Interviewer: The target is a TonB C-terminal domain-containing protein from Hymenobacter.

Target sequence: MRQIWYAILMGAGCLVAGPAQAQSGDGLYAAPGHLITFPHKLPPPAPRPDAVVSPILPRFWHDEVNGRTRASEFYKFMSQYLKYPKPAIDAGMVGRIFVRLTVGPNGRVNGAQVVGRQVASRLAAPPTPAAMSAATAALEAETLRIFWAARFQVAKNRADTVTVSASYQIE

Starting binder: DDEWETVLVDYNSKTGKLTYGFIRIIRKAKDTLIVTVIKDGKYTRYEVTKDQVDQLPEEVRDFVKSFWEFNDQ

Computed backbone of the complex, before any changes:
């Protein structure tokens, strides 16, 4: 049951939340092979990583439909730091983690919250529920860790809310 | 309202190596997407309809199908 409720909860068309507001959680139900989190995870008050220095990235979600995307700098940043967590590799967990980012006018991420997940194990013998839960939590934590570290161009008087994702595959 | 992006992390279980990609979907029209893929230093852009999703590279098909499931359902 990956289809409708999961897709409906994806970030496209999600309600825009202002900075510093408490945010509602994900849906209550999971498709087969997926996990849900309830109660909703609030934006973490996690400290910004001091050791990670992000380059100043373009706000690529402003790119025009027919224009060249400026996401190559974001891709390069992610490719330097985003890891595939070992618990997820061991459980054969693949899929997508969707994160709602709030980017302030100064270009810093002020909010990052998992708003959806579409994950499943690729192992022939399914992992235990505990192993699947730990693997999913590891994917979410790694995704959030890097998105919190991102820094974007200054945009005076403009805070943006955008939904982005990380996709994890095993070949 | 109809834009998705994802960073791909691909783990090769035989070599233990990670490779990375990027996919951007923008809905150009009711039935038409612009799909941009960055992988292996290569920038590729597709314009596809719903019926043409299977013409996309295999690694992007599921992401594009999920987009349609969310935005057309």
């Amino acid at each position: 049951m990956r289809q409708i409720w999961y897709a409906i909860l994806m970030g496209a068309g999600c309600l825009v939340a202002g900075p510093a507001q408490a945010q509602s959680g994900d849906g209550l139900y999971a498709a087969p092979g997926h996990l849900i989190t309830f109660p909703h995870k609030l934006p973490p008050p996690a400290p910004r990583p001091d050791a990670v220095v992000s380059p100043i990235l373009p706000r690529f979600w402003h790119d025009e439909v027919n224009g060249r995307t400026r996401a190559s700098e974001f891709y390069k940043f992610m490719s330097q730091y985003l890891k595939y967590p070992k618990p997820a590799i061991d459980a054969g967990m693949v899929g997508r983690i969707f994160v709602r980012l709030t980017v302030g006018p100064n270009g810093r991420v002020n909010g990052a919250q998992v708003v959806g997940r579409q994950v499943a194990s690729r192992l022939a013998a399914p992992p235990t529920p505990a192993a699947m839960s730990a693997a999913t939590a590891a994917l979410e934590a790694e995704t959030l860790r890097i998105f919190w570290a991102a820094r974007f161009q200054v945009a005076k008087n403009r805070a943006d809310t955008v939904t982005v994702s990380a996709s994890y595959q095993i070949e | 309202d109809d834009e998705w992006e994802t960073v791909l992390v691909d783990y090769n279980s035989k070599t233990g190596k990670l490779t990375y990609g990027f996919i951007r979907i923008i809905r150009k029209a009711k039935d038409t997407l612009i799909v941009t893929v960055i992988k292996d230093g290569k920038y590729t852009r597709y314009e596809v309809t719903k019926d043409q999703v299977d013409q996309l590279p295999e690694e992007v098909r599921d992401f594009v199908k999920s987009f349609w499931e969310f935005n057309d359902q």

Designer: All structures and binding changes here are computed predictions, unconfirmed by measurement.

Interviewer: Binder Leu18, in the second strand, rests against target Tyr84. Does L18F impair binding?

Designer: Yes, predicted binding is impaired. Phe18 keeps that contact and reaches target Ile89, but the binder shifts, perhaps to accommodate the larger ring.

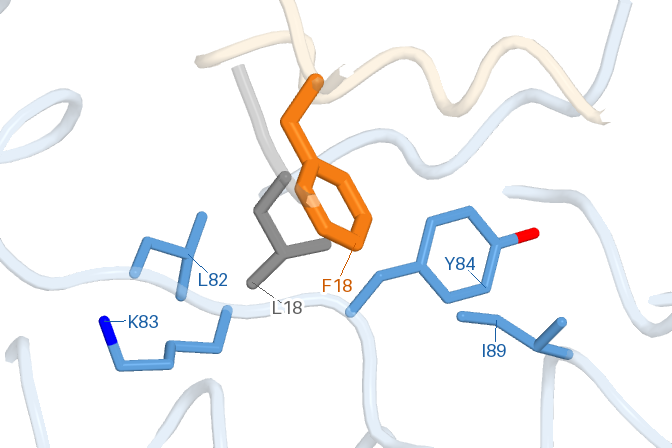
L18F beside target Tyr84 and Ile89, with the old side chain gray, the new one orange and target residues blue. The close-ups each come from a single predicted structure, whose polar contacts are dashed; only those that persist from model to model count as bonds in the text.

Interviewer: In the binder's first strand, Leu8 touches target Ser167, while Val9 meets target Leu82, Tyr84 and Tyr168 and pairs with the target's backbone. Is the L8E, V9A variant going to bind worse?

Designer: Yes, far worse in the prediction, with no reliable placement. Alanine probably leaves a hydrophobic patch underfilled, though the glutamate may also contribute.

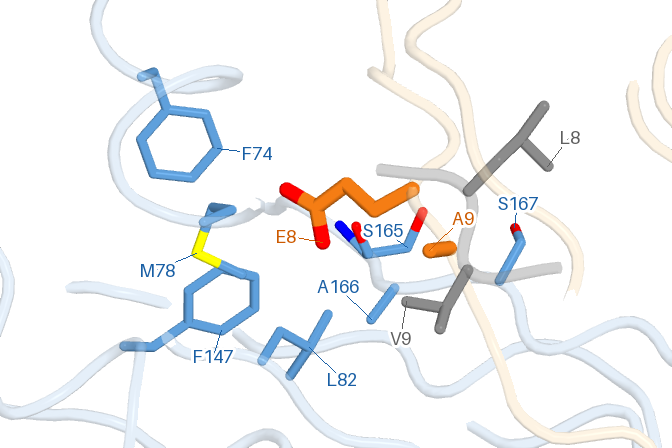
L8E and V9A overlaid on the parent pose, near target Met78, Leu82 and Ser167.

Interviewer: Binder Tyr11 lies against target Tyr84, Ile89 and Ile170, its backbone bonded to Gln169 and Glu171. Tighter or looser after Y11F?

Designer: Much looser, as modelled, and the binder's position becomes uncertain. The hydroxyl seems to matter, although the contacts don't show why.

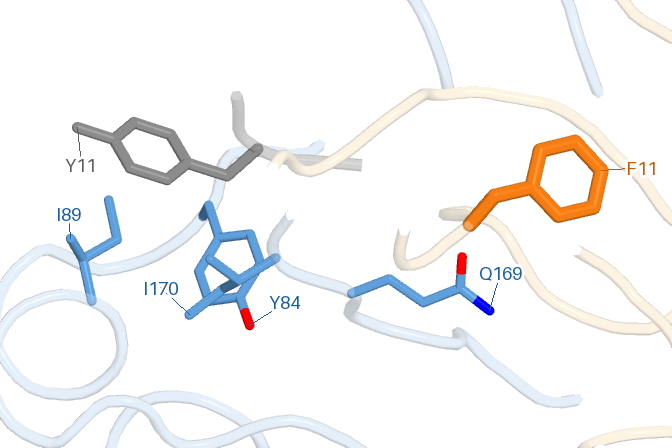
Y11F overlaid on the parent pose, near target Tyr84, Ile89 and Ile170.

Interviewer: Early in the first strand, binder Glu3 grazes target Phe60 and Trp61. Does E3W impair binding?

Designer: No, predicted binding is about unchanged, and the parent sequence stays. Tryptophan covers both rings and hydrogen-bonds to Trp61's backbone. However, the binder shifts and its Glu5 loses backbone pairing with target Ser165, possibly cancelling the gain.

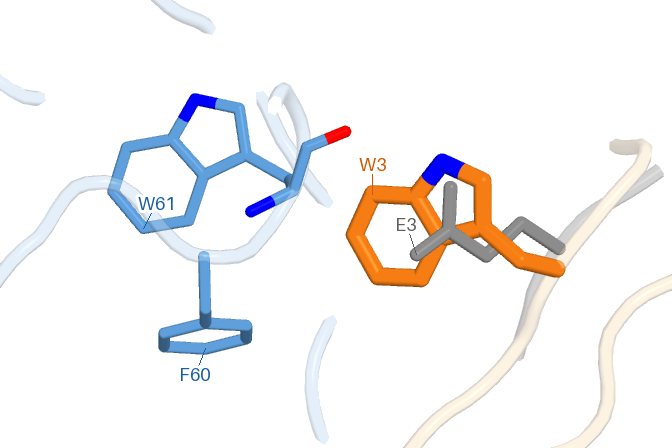
E3W beside target Phe60 and Trp61.

Interviewer: Binder Val7 contacts Phe74 and Met78 on a target helix and pairs with the backbone of target Ser165 and Ser167. Is the V7P variant going to bind worse?

Designer: Yes, it is predicted to be worse. In a different pose, Pro7 touches target Tyr75, Ser165 and Ala166 but pairs only with Ser167. Proline lacks an amide hydrogen, which likely disrupts the strand pairing.

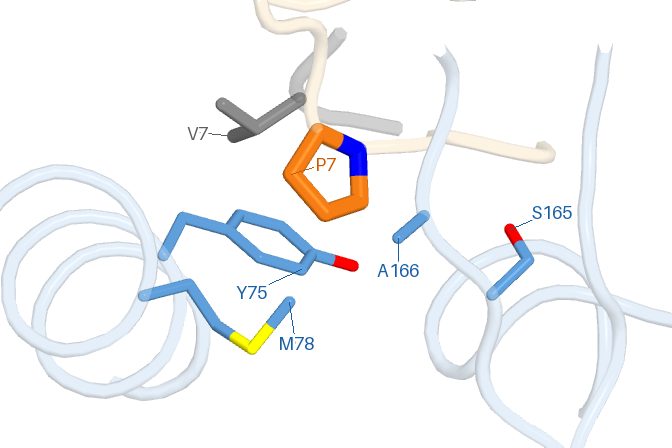
V7P near target Tyr75, Ser165 and Ala166, with the old binder overlaid on the new pose.

Interviewer: Binder Thr6 hydrogen-bonds to target Ser165 and Ser167. Binder Asp10 sits against target Glu171, to which the binder's loop residue Ser13 bonds. Tighter or looser after T6N, D10Y and S13Y?

Designer: Far looser, by prediction. Asn6 keeps bonds to the serine side chains but not their backbone. Tyr10 touches target Gln169 and Glu171, while Tyr13 leaves Glu171 for Ile89 and Ile170. The pose shifts, and lost bonds along the strand may explain the decline, though no mutation is isolated.

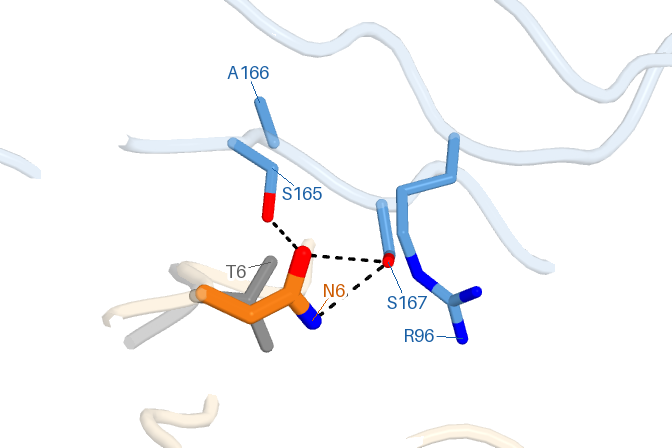
T6N beside target Arg96, Ser165 and Ser167.

Interviewer: Binder Asp10 puts a negative charge beside target Glu171. Does D10R impair binding?

Designer: No, it greatly improves predicted binding and enters the parent sequence. Arg10 lies against Glu171, and a shift brings binder Leu8 onto target Gln169. Replacing repulsion with a complementary charge is the likely reason.

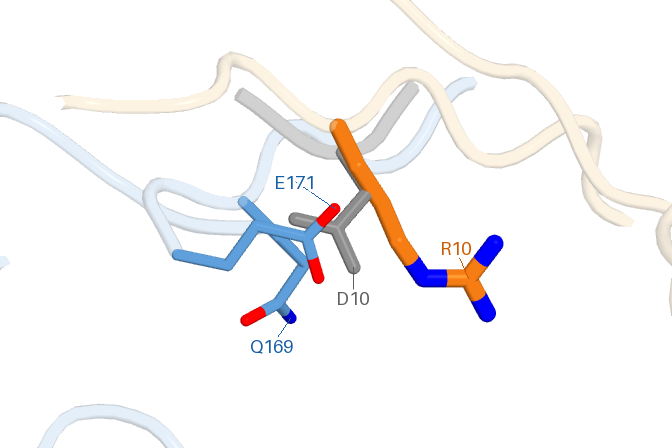
D10R near target Gln169 and Glu171, with the old binder overlaid on the new pose.

Interviewer: Binder Glu3 now contacts target Trp61 and His62, and binder Glu5 meets Phe60 and pairs with Ser165. Lys65, in the binder's helix, has no lasting contact. Is the E3Q, E5P, K65L variant going to bind worse?

Designer: No, about equally in the model, so it isn't kept. Gln3 holds target Trp61, Pro5 keeps its pairing and adds target Val164, and Leu65 remains unengaged. Hydrogen bonds lost by binder Thr6 may offset the added packing.

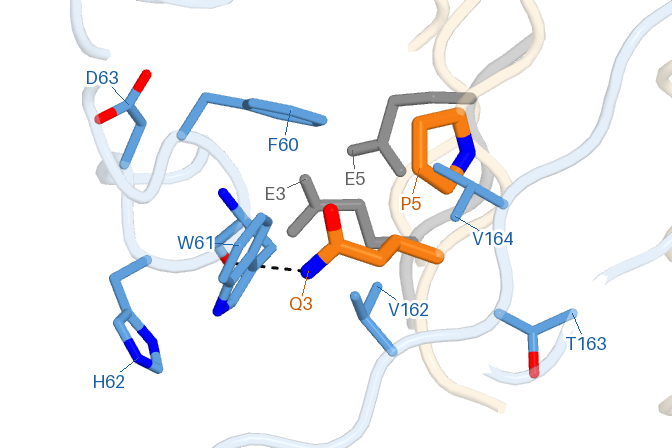
E3Q and E5P near target Phe60, Trp61 and Val164.

Interviewer: Binder Thr6 bonds to the target serines, and Tyr43, in the binder's fourth strand, touches target Arg68. Tighter or looser after T6Y and Y43E?

Designer: Much looser is the prediction, with no dependable pose. A bulky ring probably can't reproduce threonine's close hydrogen bonds, but Y43E could share the blame.

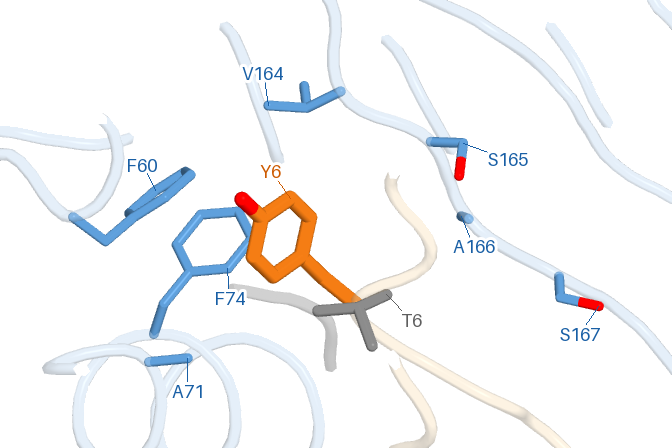
T6Y near target Ser165, Ala166 and Ser167.

Interviewer: In the binder's second strand, Phe22 contacts target Ala71 and Tyr75, and Arg24 meets target Phe60 and Gly67. Binder Phe70, in the helix, brushes target Trp5. Do F22L, R24V and F70L impair binding?

Designer: Yes, predicted binding is severely impaired. No convincing complex emerges. Smaller side chains might weaken the interface or the binder's own fold.

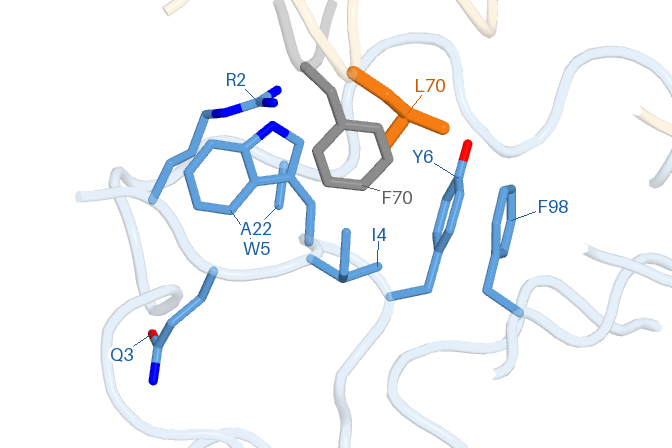
F70L overlaid on the parent pose, near target Trp5 and Phe98.

Interviewer: Binder Glu5 lies on target Phe60, and binder Ser13 bonds to target Glu171. Is the E5Y, S13R variant going to bind worse?

Designer: No, better by prediction, and both mutations join the parent sequence. Tyr5 spans target Phe60, Trp61 and Val162. Arg13 keeps the backbone pairing and adds contacts with target Ile89 and Ile170. A ring plausibly suits the aromatic patch, but either mutation could be responsible.

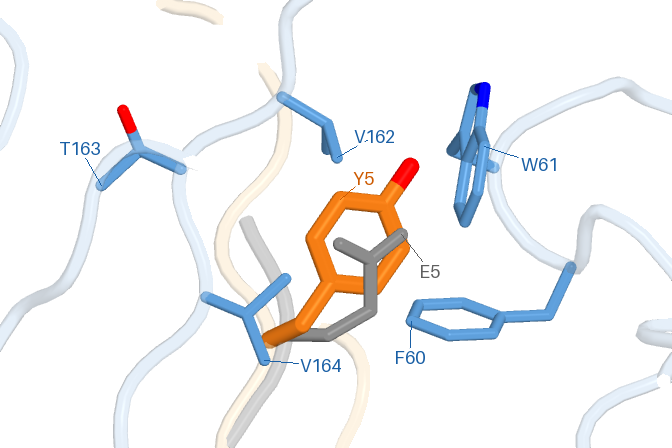
E5Y beside target Phe60, Trp61 and Val162.

Interviewer: Binder Arg24 now only skims target Phe60 and Asp63, and binder Phe70 has no persistent contact. Tighter or looser after R24E and F70E?

Designer: Looser, as computed. Glu24 makes only glancing contacts, Glu70 stays unengaged, and the first strand loses some bonding to target Ser165. Repulsion from target Asp63 and Glu64 is a possible cause, as is a disturbed binder helix.

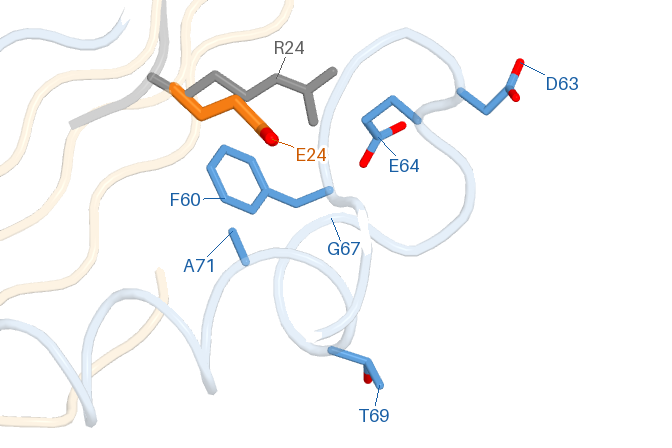
R24E near target Phe60, Asp63 and Glu64.

Interviewer: Binder Tyr5 covers the aromatic patch. Binder Tyr20, in the second strand, touches target Ser79 and Leu82 and bonds to Leu82's backbone. Do Y5F and Y20F impair binding?

Designer: Yes, predicted binding falls sharply. Both rings keep and extend their packing, but the bond to Leu82 disappears, as does one from binder Thr6 to target Ser167. That suggests Tyr20's hydroxyl matters, without separating it from Tyr5's.

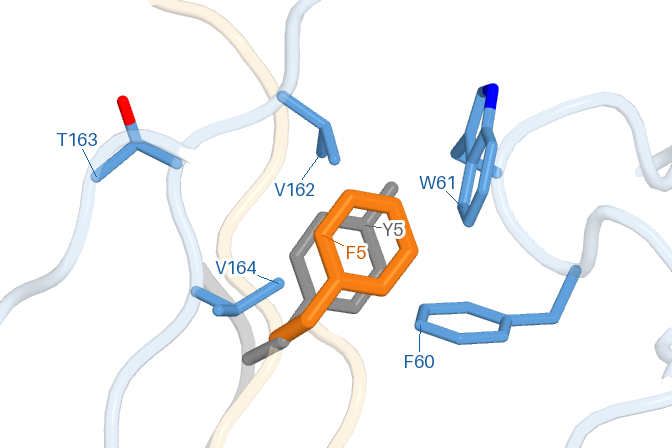
Y5F beside target Phe60, Trp61, Val162 and Val164.

Interviewer: Binder Tyr11 rests on target Tyr84 and Ile89, and Ile38, in the binder's third strand, on target Ala71 and Tyr75. Is the Y11F, I38V variant going to bind worse?

Designer: Yes, the model has it worse. Phe11 retains its contacts, while Val38 loses Ala71, and binder Arg10 loses a bond to target Gln169. The earlier Y11F candidate points to the missing hydroxyl, though the shorter valine may contribute.

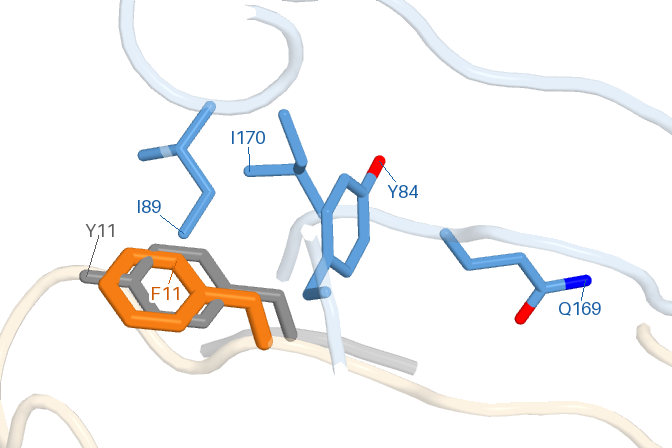
Y11F beside target Tyr84, Ile89 and Gln169.

Interviewer: Binder Thr6 bonds to both backbone and side chains of target Ser165 and Ser167. Tighter or looser after T6D?

Designer: Looser, by prediction. Asp6 gains a salt bridge with target Arg96 and still bonds to the serine side chains, but no longer to their backbone. Threonine's bonds and its preference for strands apparently outweigh the charge pair.

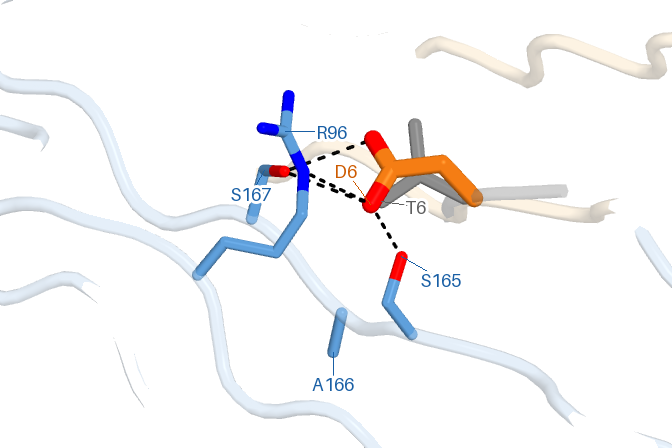
T6D beside target Arg96, Ser165 and Ser167.

Interviewer: Binder Arg13 contacts target Ile89, Ile170 and Glu171. In the binder's fourth strand, Tyr43 now lacks a stable contact and Arg45 just reaches target Arg68. Do R13S, Y43V and R45K impair binding?

Designer: No, they improve predicted binding, and all enter the parent sequence. The restored Ser13 bonds to Glu171's backbone, and Val43 meets target Thr69. Lys45 bonds to target Gly67's backbone and, along with binder Arg24, forms a salt bridge to target Glu64. Engaging this acidic loop probably helps, though the mutations' shares are unknown.

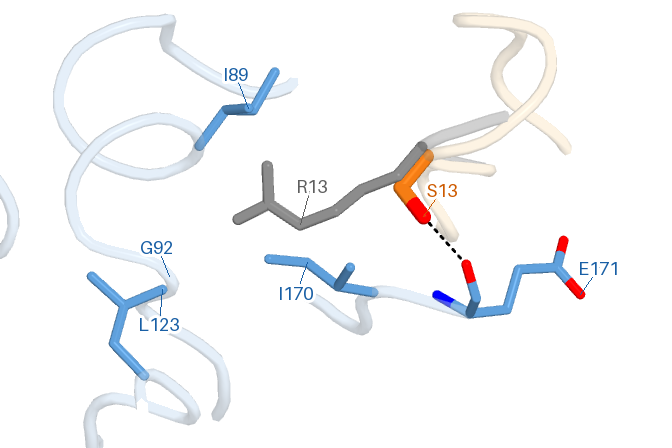
R13S near target Ile89, Ile170 and Glu171.

Interviewer: Binder Leu8 touches target Ser167 and Gln169, binder Phe22 nestles among target Phe60, Ala71, Phe74 and Tyr75, and binder Val43 meets target Thr69. Is the L8D, F22Y, V43L variant going to bind worse?

Designer: Yes, far worse, as modelled. Asp8 bonds to Ser167 but leaves Gln169, Tyr22 loses Phe60, and Leu43 stays on Thr69 as the pose shifts. Adding polar groups where hydrophobic side chains sat may be the cost.

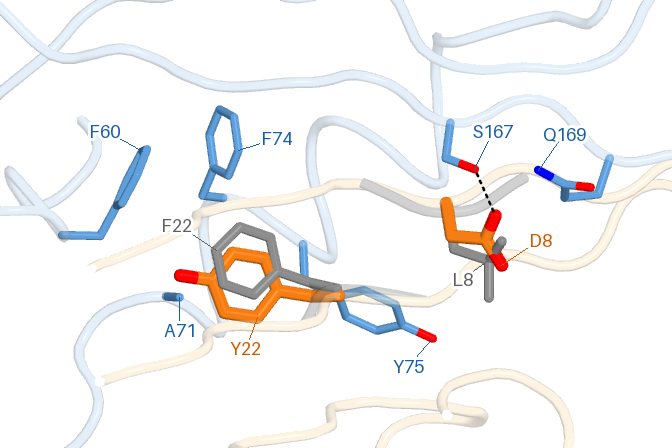
L8D and F22Y near target Phe74, Tyr75 and Ser167, with the old binder overlaid on the new pose.

Interviewer: Which candidate ranks highest overall?

Designer: The one carrying E5Y, D10R, Y43V and R45K, predicted to bind far better than the starting binder.

Its sequence: DDEWYTVLVRYNSKTGKLTYGFIRIIRKAKDTLIVTVIKDGKVTKYEVTKDQVDQLPEEVRDFVKSFWEFNDQ

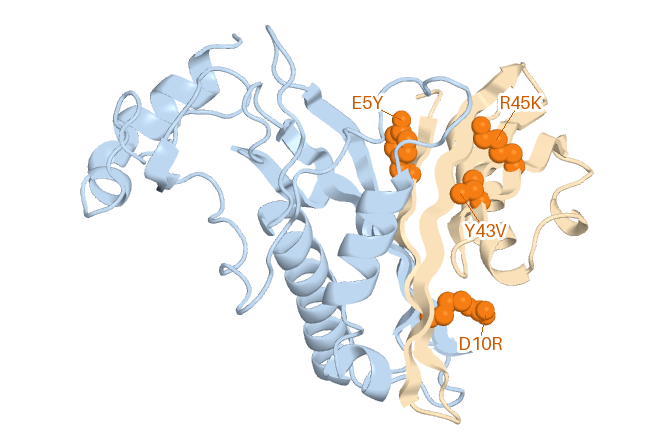
The final complex, with the target pale blue, the binder pale orange and side chains that differ from the start as orange spheres.

Interviewer: What does this target want from a binder?

Designer: The predictions favor a strand, binder positions 5 to 11, paired with the target's backbone from Ser165 to Glu171. Along it they prefer threonine at 6 for hydrogen bonds, hydrophobic side chains at 7 to 9, a positive charge at 10 facing target Glu171, and tyrosine at 11. Tyrosine at 5 appears to suit target Phe60 and Trp61.

Binder Tyr20, Phe22 and Ile38 cover the target helix around Tyr75, with Leu18 against target Tyr84. Valine at 43 and positive charges at 24 and 45 seem to suit the target's Glu64 loop, though much of this evidence comes from combined mutations.

The predictions disfavor proline at 7, aspartate at 6 or 10, phenylalanine at 18, and removing the hydroxyl at 11 or, probably, 20. Extra contacts seem to bring little when they cost hydrogen bonds along the paired strand.